Target, an AtuA-like ferredoxin-fold domain-containing protein from bacteria: MRVMLHEVAHCRAGDKGDTSILSLFPFDDRHFADLEREVTTERVREHLAGQVRGEVVRYVLPKLCALQFRCRQALDGGVTTSLALDTHGKGMSSRLLAMEIELSG

Starting binder, a nanobody: EVQVVESGGGLVQPGGSLRLSCAASGFTGDFSDSDIGWYRQAPGNQHERVAIIVSEGSTIYPDSVKGRFTISRDNAKNTGYLQMNSLKSEDTAVYYCATIDWIDEDYYEEYWGQGTQVTVSS

Predicted structure:
């Protein structure tokens, strides 16, 4: 079953220096395995290509039932203003949540 | 060394309330930058996340507790709280607090308490 990520998860954005930190939490712990399988660093990098110019590193946090992405040289988290993103009032977390994923069950 | 200690558990009747506390000490970073979560485990079950409060104050709850549980924090006391109202027998579990300390741009540390028992029975 294909769903938009915002239907099954919450995402928060934060930053340290020029690094944007995106934390992804399933609403239901049952979907954690699907999130881990589907929301890869490659897909995040491609999905956010307009906002992230550097490396994307993923942490899998199974005890917290969460994924975290550290996105280097991010427009939202760097010296560049967020107005250049033109996200219709949405930041990087909202853009990530627009990703489509496949649920296995 | 960082320590996380839960308190406030106990025996309560269905419909009752409890307030759990999560006291953190020994942080080398700023507690206000940490995220705080509450998790529970009943015998024979997996961990269930019941609340998260992020450093900016946003909160997340699963449907099983939404509207009944409220997570909060007092950064001056390095403490997180879980207010649990309208308790049901299904809420019986050991409740664990976890904190995430963002040490630098490249990695993090997570710290867990030993848990506090909550028992809801008539």
């Amino acid at each position: 079953m294909r769903v938009m990520l915002h239907e099954v998860a919450h995402c928060r954005a934060g930053d340290k220096g020029d690094t944007s930190i995106l934390s992804l939490f399933p609403f239901d712990d049952r979907h954690f395995a699907d999130l881990e399988r589907e929301v890869t660093t490659e897909r995040v990098r491609e999905h956010l290509a307009g906002q992230v110019r550097g490396e994307v590193v993923r942490y899998v946090l199974p005890k917290l039932c969460a994924l975290q992405f550290r996105c280097r040289q991010a427009l939202d988290g760097g010296v560049t203003t967020s107005l250049a993103l033109d996200t219709h009032g949405k930041g990087m977390s909202s853009r990530l949540l627009a990703m489509e994923i496949e649920l296995s069950g | 060394e960082v320590q996380v200690v839960e308190s406030g558990g106990g025996l309560v009747q269905p419909g009752g309330s409890l307030r759990l506390s999560c006291a953190a000490s020994g942080f080398t970073g700023d507690f206000s930058d940490s995220d705080i979560g509450w998790y529970r485990q009943a015998p024979g079950n997996q961990h269930e996340r019941v609340a998260i409060i992020v450093s900016e104050g946003s909160t997340i709850y699963p449907d099983s507790v939404k509207g009944r549980f409220t997570i909060s924090r007092d950064n001056a006391k390095n403490t997180g709280y879980l207010q649990m109202n309208s308790l049901k027998s299904e809420d019986t579990a050991v409740y664990y607090c976890a904190t995430i300390d963002w040490i630098d741009e490249d990695y993090y540390e997570e710290y867990w308490g030993q848990g506090t028992q909550v028992t809801v029975s008539s």

The site spans target strands carrying Arg12, Phe25, Tyr59, Leu61 and Arg70, and a loop carrying Lys63 and Leu64. The binder meets it with its framework and three variable loops, CDR1 to CDR3. Numbering is sequential along each chain, not by an antibody scheme.

Each round changes the baseline, the best binder so far. Every structure, and every rise, fall or tie in binding, is computed rather than measured.

## Round 1

Would Ile60→Trp with Tyr108→Lys disrupt binding?

Prediction: Yes, severely.

In the baseline, Ile60 in CDR2 rests against target His10 and Phe25, and Tyr108 in CDR3 against target Tyr59 and Leu61. The variant cannot be placed reliably, and the effects of added bulk and added charge cannot be separated.

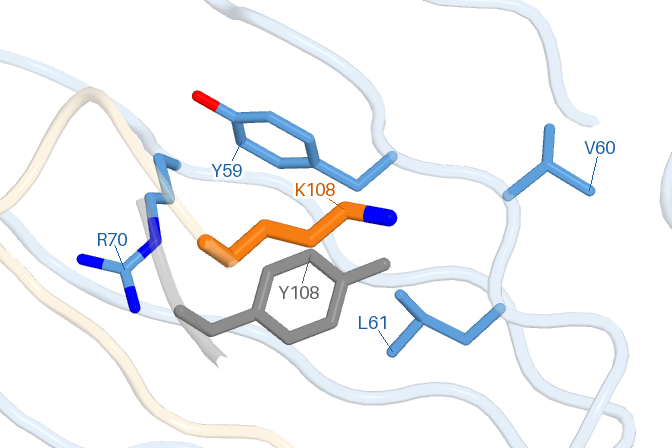
Tyr108→Lys near target Tyr59 and Leu61, with the old side chain gray, the new one orange and target residues blue. The close-ups each come from a single predicted structure, whose polar contacts are dashed; the discussion ignores those that don't recur across predictions.

## Round 2

In which direction does Asp35→Glu push binding?

Prediction: Nowhere; it stays about level.

The longer acid in CDR1 trades a salt bridge with target Arg12 for a hydrogen bond to target Gln68. With some new packing elsewhere, the exchange seems even. The baseline stands.

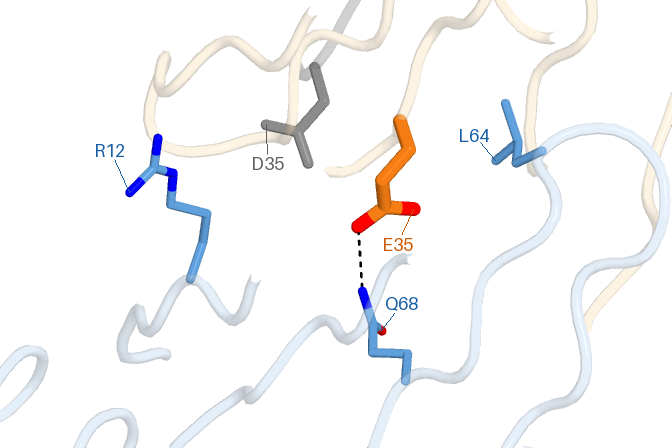
Asp35→Glu with target Arg12, Leu64 and Gln68.

## Round 3

Is the variant with Ile60→Leu and Glu105→Asp a weaker or stronger partner?

Prediction: Apparently neither.

Leucine, similarly sized and hydrophobic, still covers target His10 and Phe25. In CDR3, the shorter acid leaves target Lys16 and the like-charged Asp18, and its backbone hydrogen bond moves from target Arg70 to Tyr59. Neither change is kept.

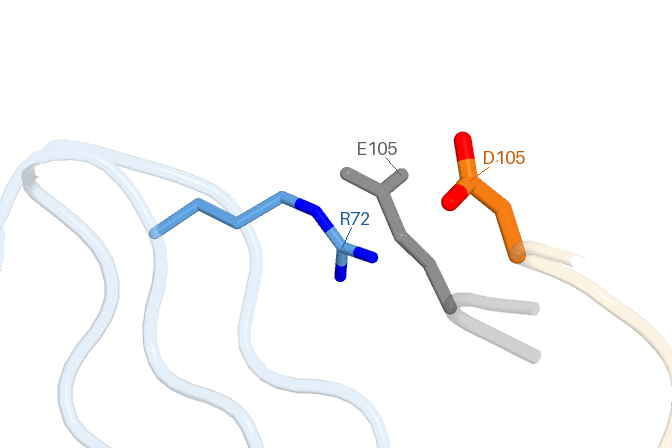
Glu105→Asp near target Arg72.

## Round 4

Does Asp104→Gln leave binding intact?

Prediction: Yes, essentially untouched.

This CDR3 position loses its backbone hydrogen bond to target Arg70 and finds no lasting replacement, suggesting that the bond is dispensable. The baseline keeps aspartate.

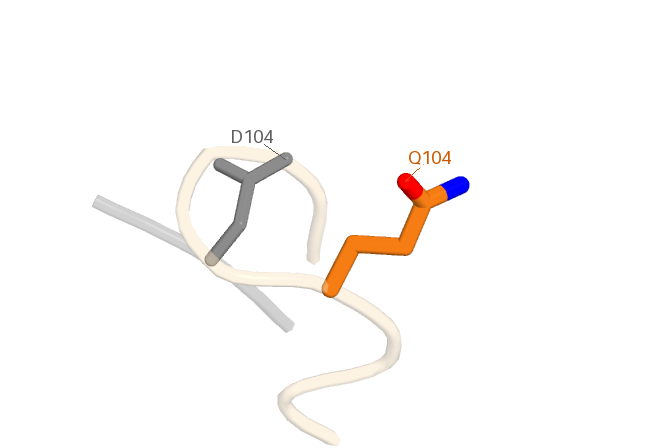
Asp104→Gln, with no target residue close enough to draw.

## Round 5

What do Glu56→His and Ile60→Thr do to complex formation?

Prediction: It is disfavoured.

Glu56 in CDR2 only grazes target Arg12, Ala13 and Gly14. Threonine would offer target His10 and Phe25 less hydrophobic surface than isoleucine, but the modelled complex is too uncertain to implicate either change.

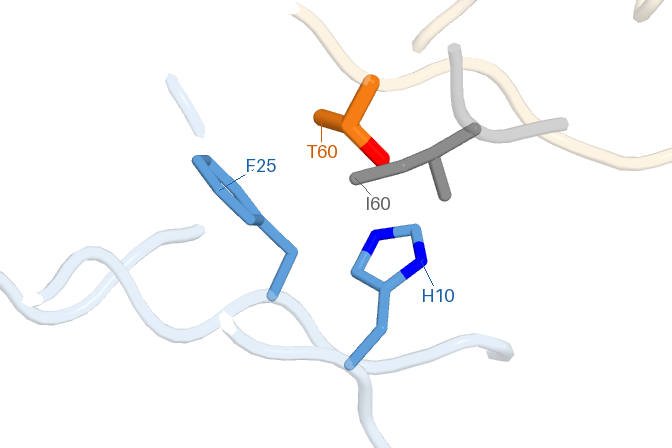
Ile60→Thr beside target His10 and Phe25.

## Round 6

Would Glu56→Ser disrupt binding?

Prediction: No, it enhances binding, and joins the baseline.

Serine itself only brushes target Ala13 and Gly14. Nearby, binder Ser58 gains packing against target Arg12, and binder Thr59 a backbone hydrogen bond to it, while framework Arg49 loses one to target Asp29. A small side chain may let CDR2 settle against this strand.

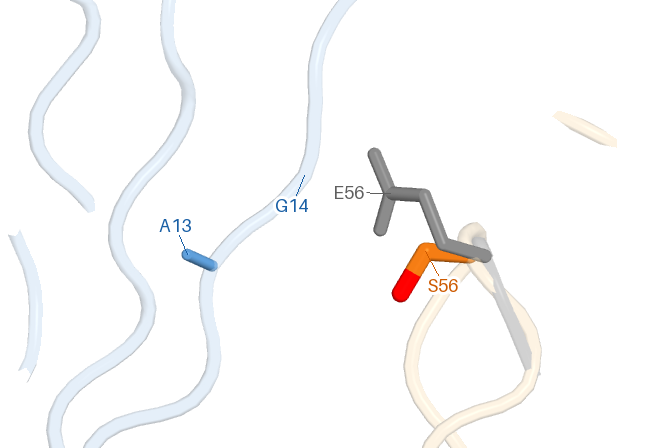
Glu56→Ser beside target Ala13 and Gly14.

## Round 7

In which direction do Ile60→Phe and Trp102→Phe push binding?

Prediction: Downward.

Binder position 60 holds target His10 and Arg12 but swaps Phe25 for Phe27. Trp102 in CDR3 spans target Tyr59, Gln68 and Arg70, whereas the smaller ring misses Gln68. Reduced coverage is a plausible cause, though neither change is isolated.

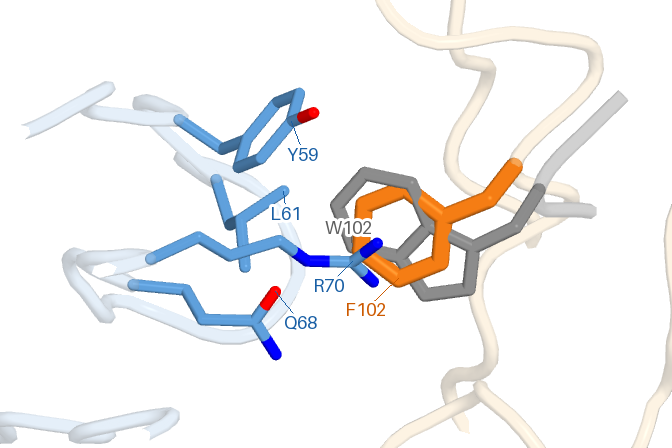
Trp102→Phe with target Tyr59, Gln68 and Arg70.

## Round 8

Is the variant with Thr59→Ile and Tyr108→His a weaker or stronger partner?

Prediction: Much weaker, it appears.

Binder Thr59 bonds to target Arg12 through its backbone. Binder Tyr108 lies against target Tyr59 and Leu61 and hydrogen-bonds to the backbone of target Val60. With no dependable model of the variant, the contacts leave the drop unexplained.

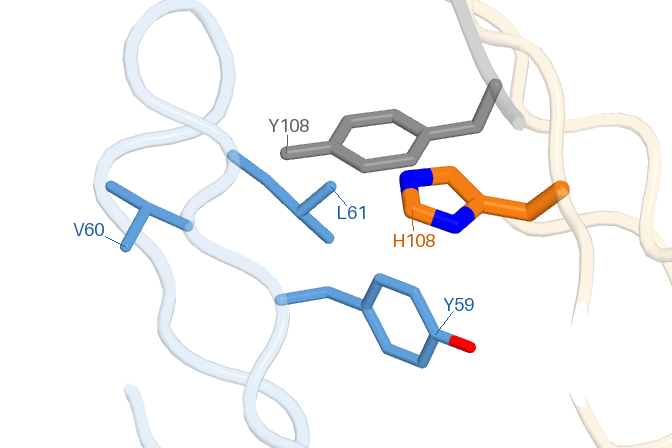
Tyr108→His near target Tyr59, Val60 and Leu61.

## Round 9

Does Glu110→Ile leave binding intact?

Prediction: No, it greatly impairs binding.

Glu110 in CDR3 runs along target Leu61 to Leu64, hydrogen-bonding to the backbone of target Lys63 and Leu64. An isoleucine side chain cannot make such bonds, which may be why no convincing complex emerges.

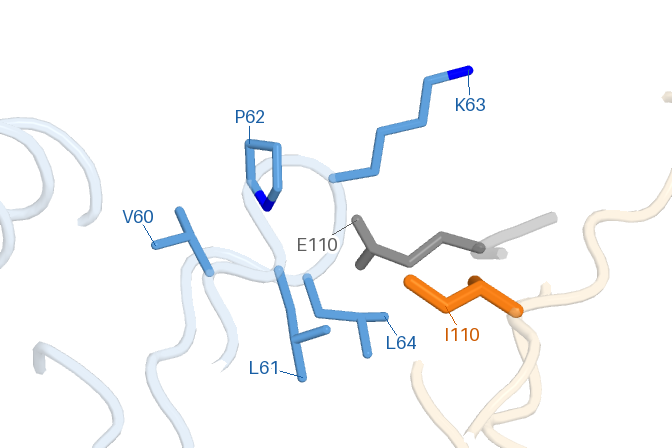
Glu110→Ile alongside target Val60 to Leu64.

## Round 10

How do Ile100→Val and Asp106→Glu affect complex formation?

Prediction: It is favoured, and both CDR3 changes carry forward.

Valine keeps target Leu64 but releases Leu61, and neither acid at 106 makes a lasting contact. Binder Trp102 now reaches target Leu61, and binder Asp33 meets target Lys16, so the benefit may come indirectly, through repacking.

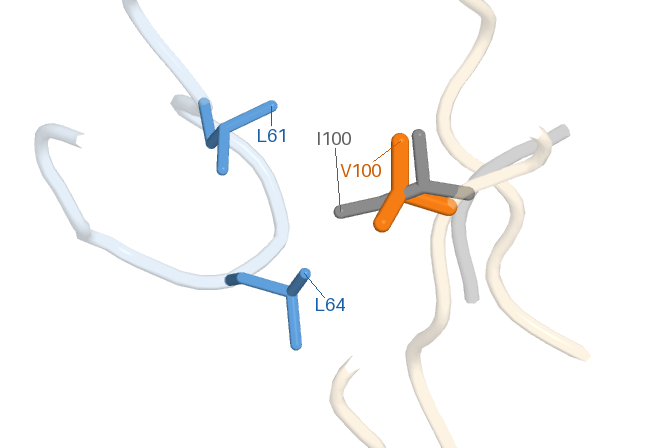
Ile100→Val near target Leu61 and Leu64.

## Round 11

Would Ile36→Tyr with Tyr111→Ser disrupt binding?

Prediction: Yes, severely.

Ile36 in CDR1 and Tyr111 in CDR3 merely skim target Leu64 and Lys63, respectively, and neither replacement holds a contact. Yet the binder shifts: its Asp33 loses a salt bridge to target Lys16, and its Tyr39 a hydrogen bond to target Leu64. One or both original residues may support the binder's shape.

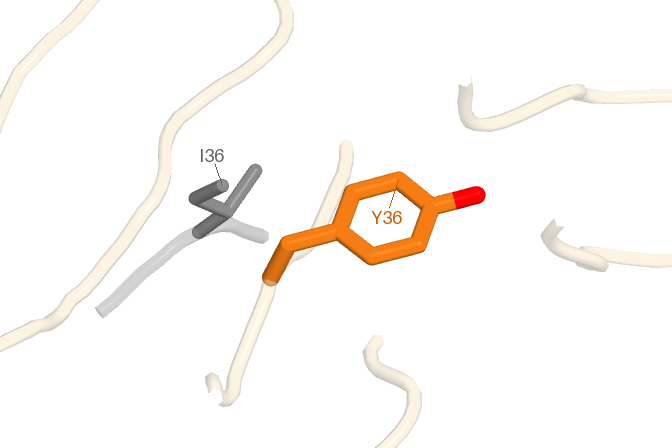
Ile36→Tyr, with no target residue close enough to draw.

## Round 12

In which direction does Trp102→Leu push binding?

Prediction: Downward.

Tryptophan covers target Tyr59, Leu61, Gln68 and Arg70; leucine reaches only Tyr59. New contacts elsewhere do not compensate, suggesting that this stretch of sheet needs a broad, flat ring.

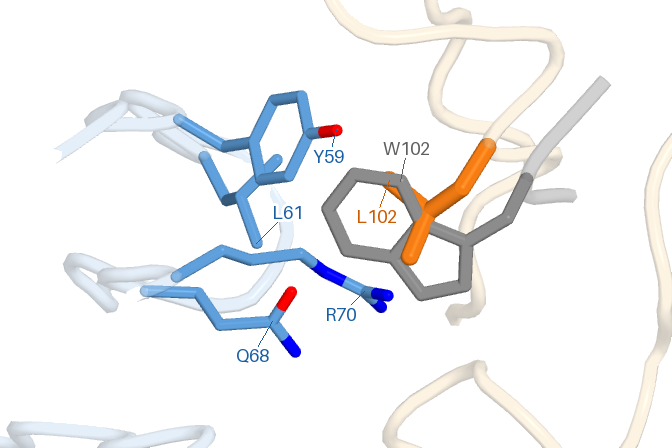
Trp102→Leu with target Tyr59, Leu61, Gln68 and Arg70.

## Round 13

Is the variant with Asp35→Ile and Ile60→Phe a weaker or stronger partner?

Prediction: Stronger, it appears, and it becomes the baseline.

Binder Asp35 by now makes only glancing contacts, whereas isoleucine nestles against target Phe25 and Leu64. Binder Phe60 again trades target Phe25 for Phe27. Replacing a charge beside hydrophobic residues plausibly helps, but the gain belongs to the pair.

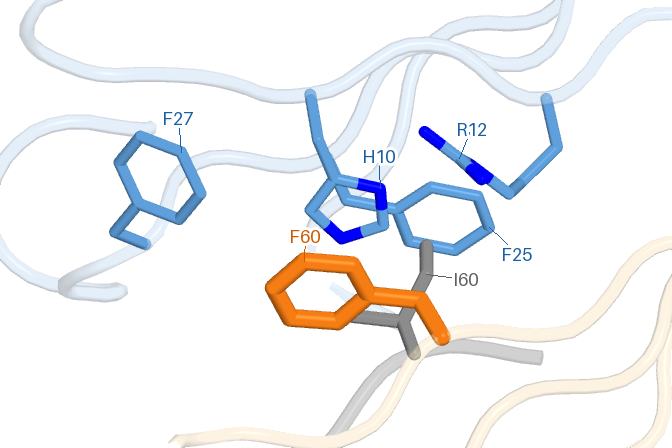
Ile60→Phe with target His10, Arg12, Phe25 and Phe27.

## Round 14

Do Phe60→Leu and Tyr108→Lys leave binding intact?

Prediction: Yes, essentially untouched.

Leucine reaches target Phe25 instead of Phe27. Lysine gives up packing with target Tyr59 and Val60 but retains Leu61 and the hydrogen bond to Val60's backbone. Its tolerance here casts suspicion on binder Trp60 in round 1, although the baselines differ. Neither change is adopted.

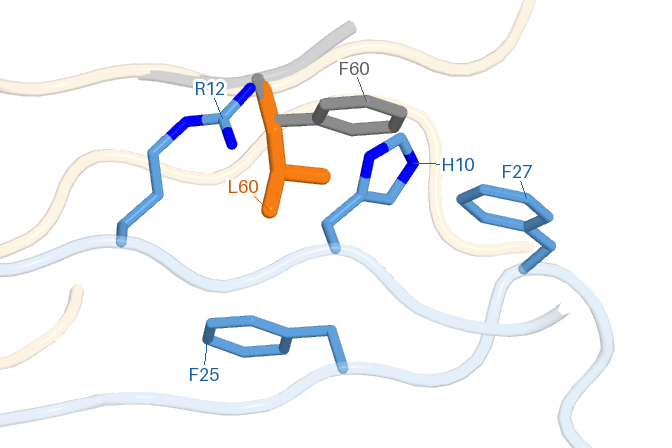
Phe60→Leu with target His10, Arg12, Phe25 and Phe27.

## Round 15

What do Val54→Ser and Trp102→Arg do to complex formation?

Prediction: It is strongly disfavoured.

Val54 in CDR2 sits against target Arg12 and Phe25, and binder Trp102 covers the patch around target Tyr59. Polar replacements may undermine both contacts, and arginine could repel target Arg70, but the variant's placement is unresolved.

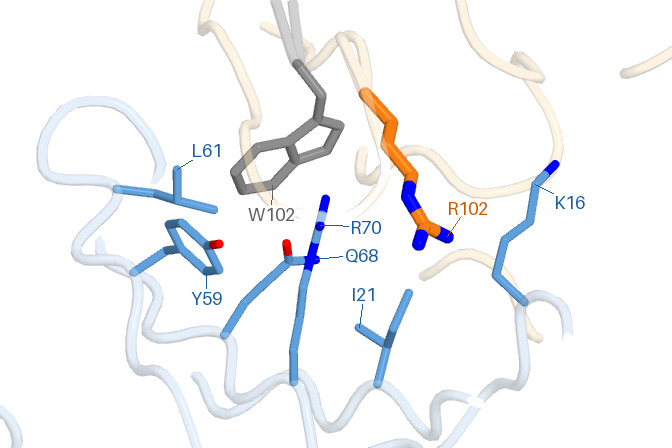
Trp102→Arg with target Lys16, Tyr59, Leu61 and Arg70.

## Round 16

Would Glu105→Asp with Glu110→Tyr disrupt binding?

Prediction: Yes, severely.

Binder Asp105 moves its backbone bond from target Tyr59 to Arg70 and gains salt bridges with target Arg70 and Arg72. However, target Leu64 loses hydrogen bonds from binder positions 110 and 39, and packing from 110 and 35. Given rounds 3 and 9, replacing Glu110 is the likelier cause.

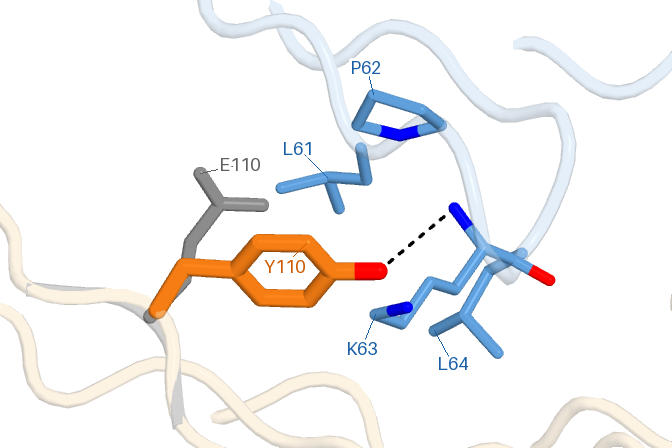
Glu110→Tyr alongside target Leu61 to Leu64.

## Round 17

In which direction do Ala98→Leu and Glu105→Trp push binding?

Prediction: Sharply downward.

Both CDR3 positions gain contacts: leucine adds target Lys63 to Leu64, and tryptophan adds target Val57, Arg70 and Arg72. Binder Glu110, though, loses its packing against target Leu64. Crowding is possible, but the contacts hardly explain so large a fall.

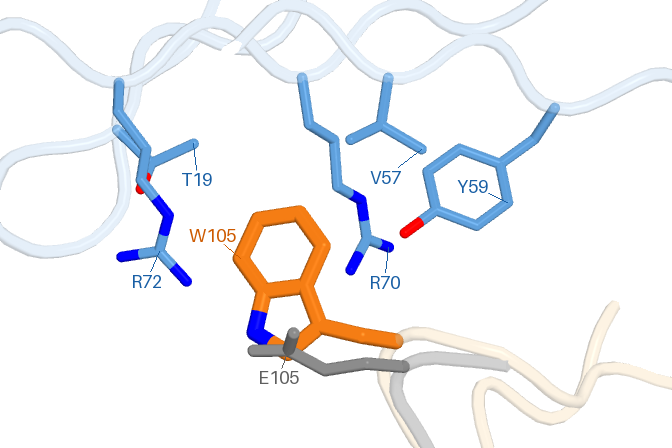
Glu105→Trp with target Val57, Tyr59, Arg70 and Arg72.

## Round 18

Is the Val54→Lys variant a weaker or stronger partner?

Prediction: Much weaker, it appears.

Valine fits against target Arg12 and Phe25. Lysine yields no trustworthy arrangement, perhaps because a long, positive side chain suits neither the arginine's charge nor the compact hydrophobic contact.

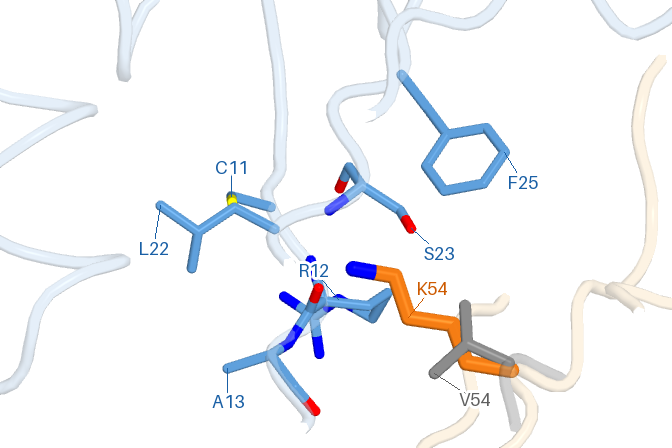
Val54→Lys near target Arg12, Ser23 and Phe25.

## The best design and its lessons

The top-ranked design carries Asp35→Ile, Glu56→Ser, Ile60→Phe, Ile100→Val and Asp106→Glu, and is predicted to bind far better than the start.

Its sequence: EVQVVESGGGLVQPGGSLRLSCAASGFTGDFSDSIIGWYRQAPGNQHERVAIIVSSGSTFYPDSVKGRFTISRDNAKNTGYLQMNSLKSEDTAVYYCATVDWIDEEYYEEYWGQGTQVTVSS

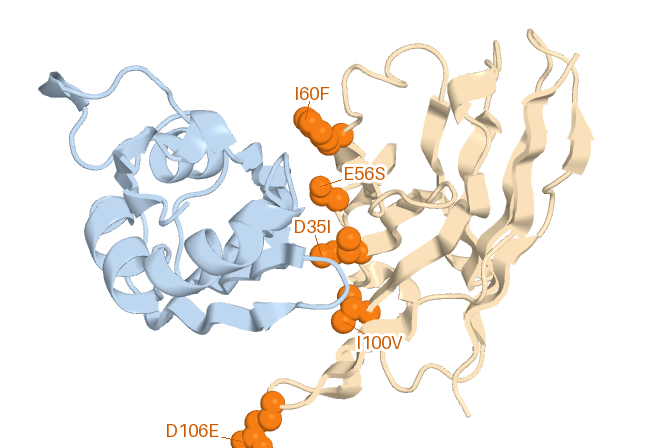
The whole final complex, with the target pale blue, the binder pale orange and changed side chains as orange spheres.

The predictions favour hydrophobic cover for target Phe25 and Leu64, supplied by binder residues including Ile35, Ile52 and Val54, and a broad tryptophan at binder position 102. They also favour hydrogen bonds to the target backbone around Leu64, from binder Glu110, Tyr39 and Arg49.

On the binder, a small serine suits position 56, phenylalanine or leucine serves at 60, and Val100 with Glu106 helps as a pair. Position 104 accepts glutamine, and 108 can accept lysine in some settings. The predictions argue against lysine at 54, shrinking Trp102 or replacing Glu110, and against extra contacts won at the expense of the grip on target Leu64.